Student: An arginine on one of the target's loops stands out, with two binder helices gathered around it. The target is a SnoaL-like domain-containing protein from Gammaproteobacteria, and the binder is an 87-residue minibinder.

Target sequence: MAATVTANLSDNLHRALEEHDLNLLLSLYADDADLRVIDQRHPPSTPLELHGKEAITNYFREIFERPLTHRIEEEVVADDHMAFTEACEYADGMRVFCSAMMQLRDGKIVREVDVQAWDETTH

Starting binder: SEDERELRRELRRLLELDPEHGRELLEILRELQRKLAKAETPDERFLAMREFDRDVTELVERASPRSRRIAEQIRNIVFRIHPVSFQ

The two are predicted to dock like this:
Amino acid sequence: MAATVTANLSDNLHRALEEHDLNLLLSLYADDADLRVIDQRHPPSTPLELHGKEAITNYFREIFERPLTHRIEEEVVADDHMAFTEACEYADGMRVFCSAMMQLRDGKIVREVDVQAWDETTH
Amino acid sequence: SEDERELRRELRRLLELDPEHGRELLEILRELQRKLAKAETPDERFLAMREFDRDVTELVERASPRSRRIAEQIRNIVFRIHPVSFQ
């Protein structure tokens, strides 16, 4: 049961991110889910915090409208957690790397922490 | 908001400490505000924030360590006000 549910979650997450399928992606989050993003402009002391499915929806809606490709590279799946790394690339060559850790409840993402990094290039 | 008040405090602090770079950062902030006001798409918002980020990076490379730290704090506050990740 738990392994089959998390395998389906993994497959849907891959498809949603790689195909920019916002509706599919949002179906994977619990209504009360929390997403925390830590990156070079949101340090650990003041992270980006999104509470609830509406805030998470607005966040991903903006991302999926950008000329950005998403490729999941490494993944770990457990009964109540999932983690992955993601390589993202903009059409102009800017690369963003994301490492995500997700806590699962009833086959849904209830908590996620993303750590992101990018090149500080001048182009 | 509390972030907007903090932004004003840190900008005032930079202007008093380092008027040259404080005025430069103020101009960068005004340009960001103009671009965000005109933005009609998420891509336009993202590009405005990315350009803002680049402009601050160029400024801090020329600034003293203390002025650099304040400018970087101001940049982080702006990313809290306009929550954009580069993902």

Tutor: That is the target's Arg41, met by the binder's helices 3 and 4, while the binder's terminal loop reaches the target's strands. Every structure and binding outcome here is computed rather than measured. Each mutant is compared with the incumbent, the best design so far.

Student: What does R80Y do? The binder's Arg80, in helix 4, rests against the target's Thr46.

Tutor: It is predicted to be tolerated, with no real gain, so the starting design stays. Tyrosine only grazes the target's Thr46 and Pro47, suggesting that this contact contributes little.

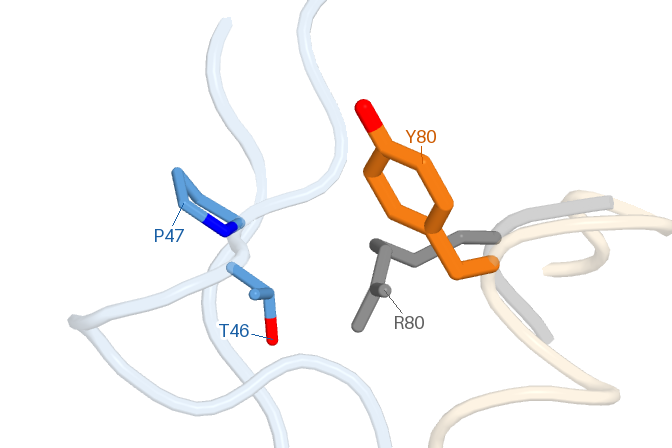
R80Y beside the target's Thr46 and Pro47, with the old side chain gray, the new one orange and target residues blue. Each close-up shows one of several predicted models, with close polar atoms joined by dashes; a bond that most other predictions lack is treated as absent in the text.

Student: And S85E? Ser85, in the binder's terminal loop, hydrogen-bonds to the target's Tyr59 and, through a backbone contact, to its Arg66.

Tutor: The edit is predicted to be damaging and is dropped. The mutant has no reliable modelled placement, so its contacts are unknown. A longer, charged side chain may not fit where serine does.

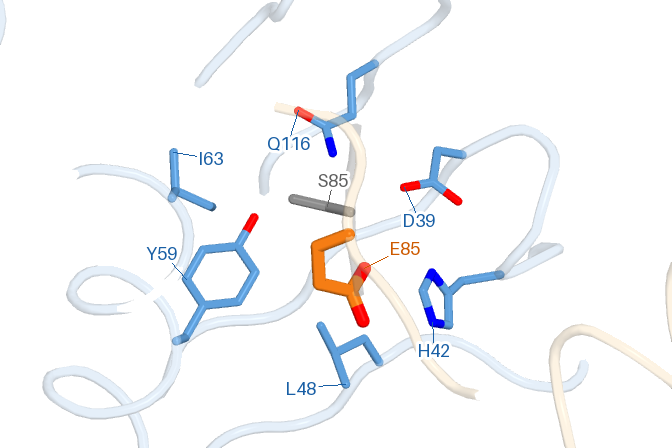
S85E with the target's Asp39, Tyr59, Ile63 and Gln116.

Student: What about R50W, S85K and Q87L together? Besides Ser85, these replace helix 3's Arg50, which salt-bridges to the target's Asp92 and lies against its Met94, and the terminal Gln87, which hydrogen-bonds to the target's Glu86, Tyr90 and Gln116.

Tutor: The combination is predicted to be severely damaging, and none of it is kept. Again the binder's position is uncertain. Losing polar side-chain pairings could explain this, but no single edit can be blamed.

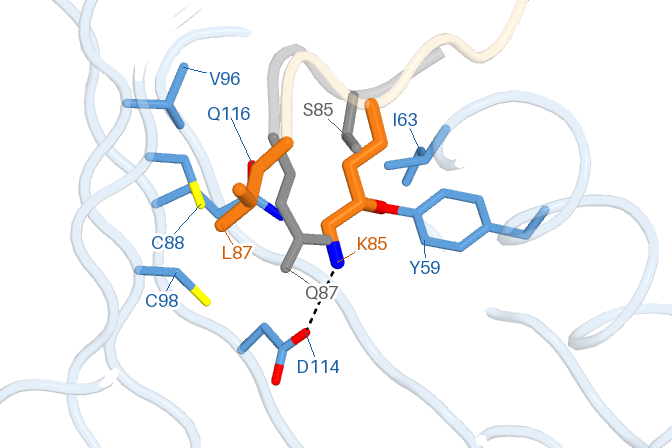
Q87L and S85K near the target's Tyr59, Cys98, Asp114 and Gln116.

Student: How does R54I fare? The binder's Arg54, in helix 3, just brushes the target's last residue, His123.

Tutor: This one is predicted to be strongly advantageous and becomes the incumbent. Isoleucine nestles against the target's Thr121, Thr122 and His123, while the binder's Glu51 and Glu58 gain hydrogen bonds to that histidine. In this design, a compact nonpolar side chain may help the target's tail settle along the helix.

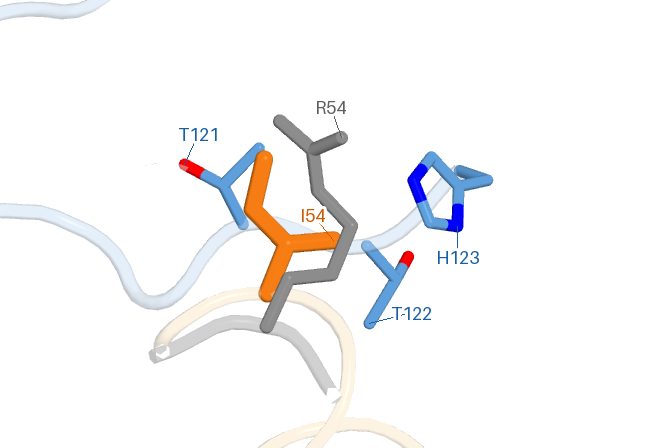
R54I beside the target's Thr121, Thr122 and His123.

Student: Next is R75Q. The binder's Arg75, in helix 4, lies against the target's Arg41, positive charge beside positive charge.

Tutor: The swap is predicted to be highly damaging, so arginine stays. Glutamine still touches the target's Arg41, and the binder's Thr57 gains a hydrogen bond to it, though the binder's Ser85 loses one to the target's Gln116. These contacts don't readily explain so large a loss. Arginines can stack despite their charge, which might matter here.

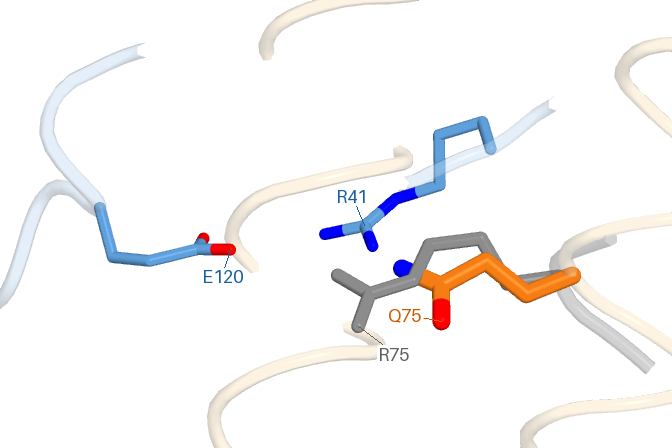
R75Q with the target's Arg41 and Glu120.

Student: What if I54R, E61L and Q87F come together? In the binder, Ile54 meets the target's tail and helix 3's Glu61 skims its Thr122. Gln87 now hydrogen-bonds to the target's Arg66, Glu86 and Gln116 and touches its Cys98.

Tutor: The set is predicted to be damaging, leaving the incumbent in place. Arginine keeps the tail contacts, and leucine still only skims. Phenylalanine sits among the target's His70, Glu86, Cys88, Cys98 and Gln116 without glutamine's hydrogen bonds. That may be costly, though the edits cannot be separated.

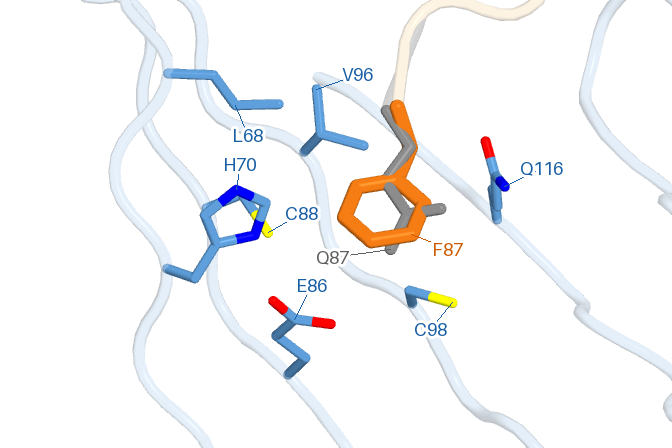
Q87F among the target's His70, Glu86, Cys88, Cys98 and Gln116.

Student: And P42D? The binder's Pro42, in helix 3, touches the target's Glu62.

Tutor: Aspartate is predicted to be tolerated, changing too little to be kept. It retains the contact, while the binder's Asp43 comes near the same glutamate. Water may soften the repulsion between these acids.

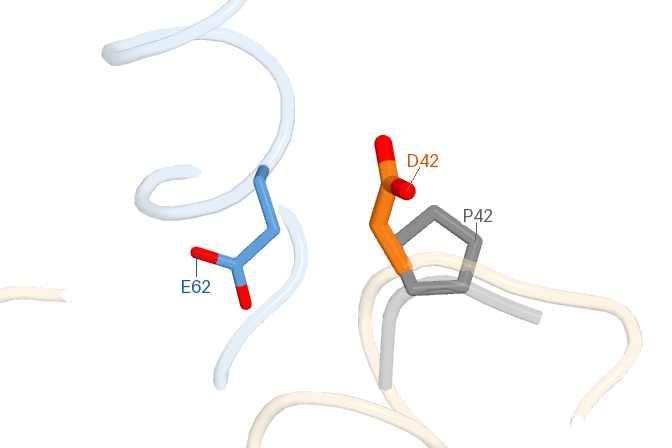
P42D next to the target's Glu62.

Student: What happens with Q87R? The binder's Gln87 still has its hydrogen bonds to the target's Arg66, Glu86 and Gln116, and its contact with Cys98.

Tutor: Arginine is predicted to be advantageous, giving a new incumbent. It forms salt bridges with the target's Glu86 and Asp114, makes backbone hydrogen bonds with its Tyr59 and Gln116, and lies along its Leu68, Cys88, Val96 and Cys98. A long aliphatic stem with a positive tip probably suits a pocket that combines nonpolar walls with acids.

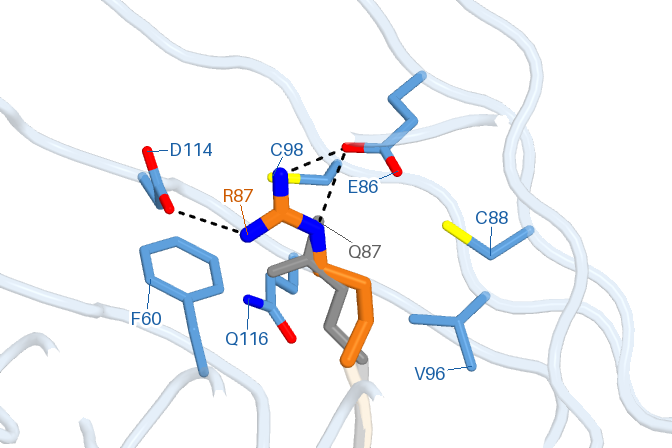
Q87R among the target's Glu86, Cys88, Val96, Cys98, Asp114 and Gln116.

Student: How about E72H? The binder's Glu72, in helix 4, has no lasting contact with the target.

Tutor: It is predicted to be tolerated, and the incumbent stands. Histidine doesn't engage the target either, which probably explains the unchanged outlook.

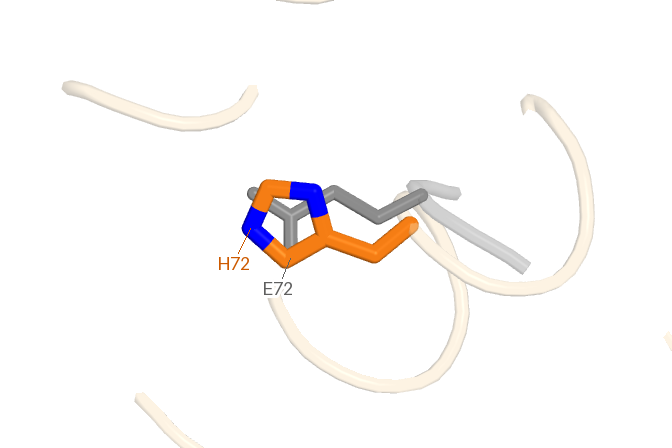
E72H, with no target residue near enough to draw.

Student: Now P42K, R50Y and I54Q. These replace the binder residues meeting the target's Glu62, its Asp92 and Met94, and its tail, respectively.

Tutor: Together they are predicted to be very damaging and are discarded. Lysine ends up near the target's Arg61, a like charge. Tyrosine keeps the Met94 contact without the salt bridge, glutamine hardly reaches the tail, and the binder's Glu58 lets go of the target's His123. Any of these could contribute.

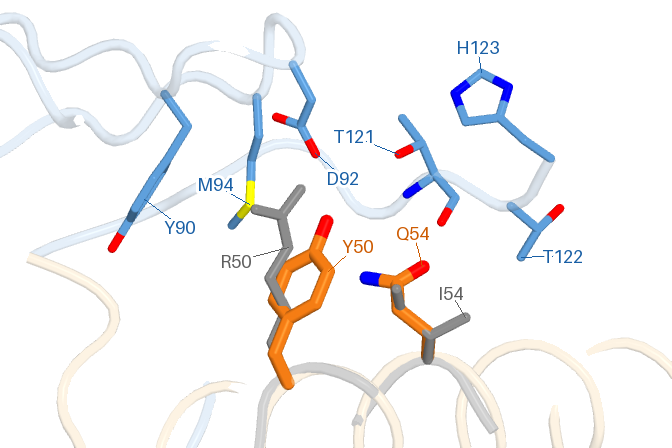
R50Y and I54Q with the target's Asp92, Met94 and Thr121 to His123.

Student: And R50Y alone, replacing the binder arginine that pairs with the target's Asp92 and touches its Met94?

Tutor: By itself it is predicted to be severely damaging, so Arg50 remains. Tyrosine reaches the methionine but has no positive charge for the aspartate. The binder's Arg87 also loses contacts with the target's Tyr59, Leu68 and Gln116, so the salt bridge may help position the binder as a whole.

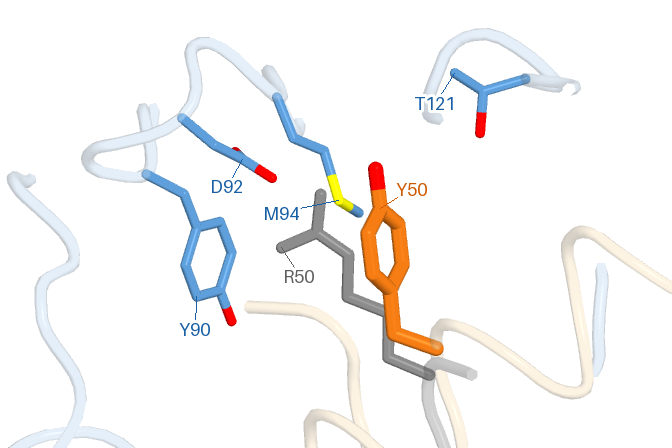
R50Y near the target's Tyr90, Asp92 and Met94.

Student: What of S85Y? In the incumbent, the binder's Ser85 hydrogen-bonds to the target's Tyr59, Gln116 and Arg66.

Tutor: Tyrosine is predicted to be heavily damaging here and is not kept. It leans on the target's Leu48, Tyr59 and Glu62, but only the backbone bond with Arg66 survives, and helix 3 loses some hold on the target's tail. Taken with the glutamate result, this suggests a place for a small polar side chain.

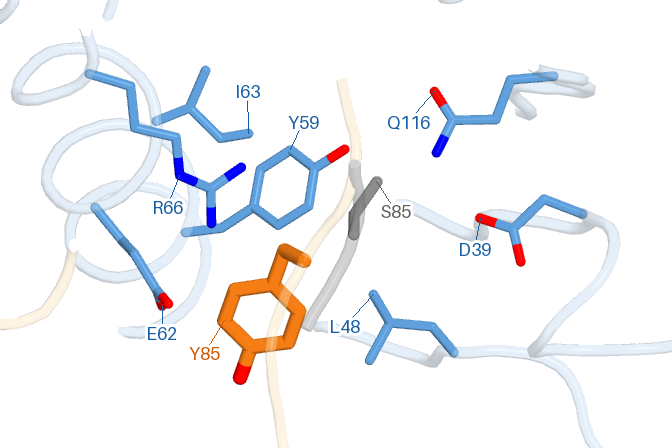
S85Y with the target's Leu48, Tyr59, Glu62, Arg66 and Gln116.

Student: What about D43L, T57S and N76I? In the binder's helix 3, Asp43 grazes the target's Glu65 and Arg66, and Thr57 grazes its Arg41 and tail. Asn76, in helix 4, touches the target's Arg41.

Tutor: This mutant is predicted to be advantageous, and all its edits pass into the incumbent. Leucine settles against the target's Arg66 and isoleucine against its Pro43, while serine stays marginal. The binder's Pro83 also reaches the target's Leu48. Added nonpolar contact is a plausible reason, but the credit belongs to the group.

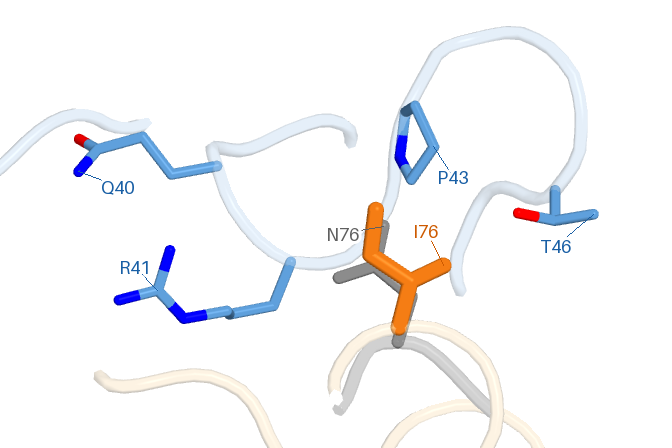
N76I near the target's Arg41, Pro43 and Thr46.

Student: What does I54R do on its own now? The binder's Ile54 rests on the target's Thr121 and Thr122.

Tutor: The reversal is predicted to be tolerated, without improvement, so isoleucine stays. Arginine makes no lasting target contact, and the contacts don't explain why that costs so little. Isoleucine's earlier benefit apparently depends on the surrounding design.

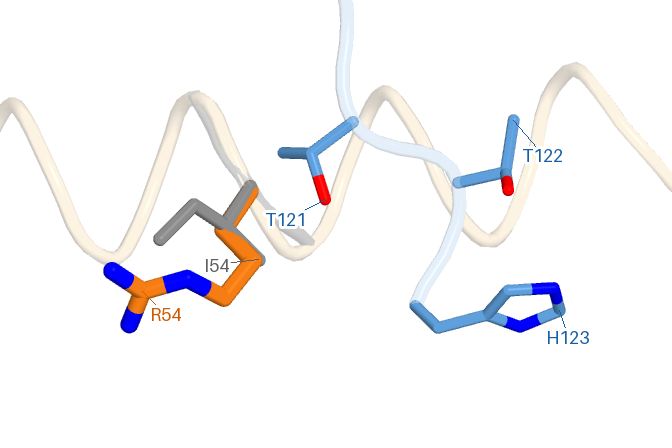
I54R beside the target's Thr121, Thr122 and His123.

Student: And D3P, R50Y and R75Q? The binder's Asp3, in helix 1, is off the interface, Arg50 meets the target's Asp92 and Met94, and Arg75 meets its Arg41.

Tutor: The trio is predicted to be damaging and is set aside. Proline stays clear of the target, tyrosine hydrogen-bonds to its Asp92 and touches its Met94, and glutamine remains against its Arg41. Both arginine replacements hurt separately in earlier designs, making them the likely causes.

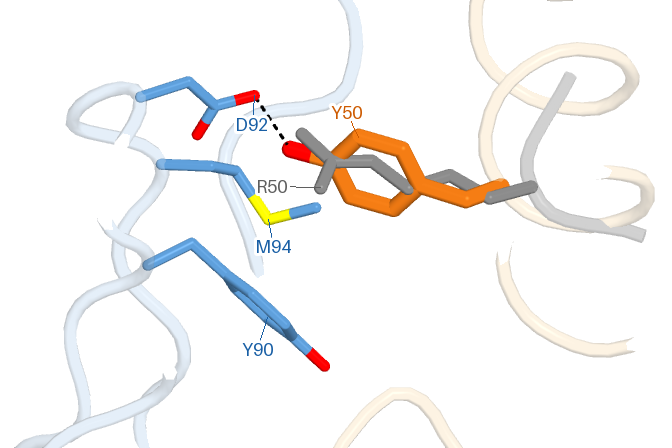
R50Y with the target's Tyr90, Asp92 and Met94.

Student: What about R50Y, E51A and R75Q? The same binder arginines are replaced, along with helix 3's Glu51, which now has no stable target contact.

Tutor: This too is predicted to be damaging, so the incumbent holds. Tyrosine touches only the target's Met94, glutamine keeps its Arg41 contact, and alanine makes none. The binder's Phe79 and Pro83 lose the target's His42 and Leu48, respectively. The missing arginines again seem likelier causes than the alanine.

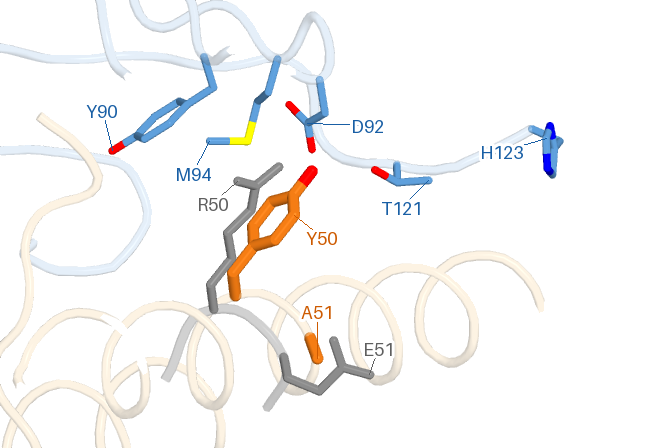
R50Y and E51A near the target's Asp92, Met94, Thr121 and His123.

Student: Which design comes out best?

Tutor: The one carrying D43L, R54I, T57S, N76I and Q87R. It is predicted to be far better than the start, with a confidently modelled interface.

Final binder: SEDERELRRELRRLLELDPEHGRELLEILRELQRKLAKAETPLERFLAMREFDIDVSELVERASPRSRRIAEQIRIIVFRIHPVSFR

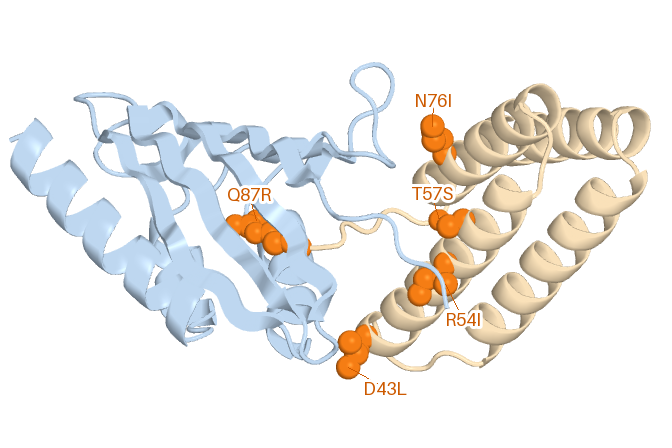
The final complex, with the target pale blue, the binder pale orange and the side chains that differ from the start as orange spheres.

Student: So what does this target want from a binder?

Tutor: The predictions favor arginine at binder position 87, reaching the target's Glu86 and Asp114, and at 50, pairing with its Asp92. They also favor arginine at 75 beside the target's Arg41, despite the like charge, and a small serine at 85 for its Tyr59.

Nonpolar side chains at binder positions 43 and 76 are favored as part of a group, while isoleucine at 54 helps in some contexts. The binder's Phe46, Phe79 and Phe86 supply aromatic contacts and its Asp53 salt-bridges to the target's Arg41, though no edit tests them. Binder positions 42, 72 and 80 accept the single edits tried. The predictions advise against bulk or negative charge at 85, and against trading the arginines at 50 and 75 for neutral side chains.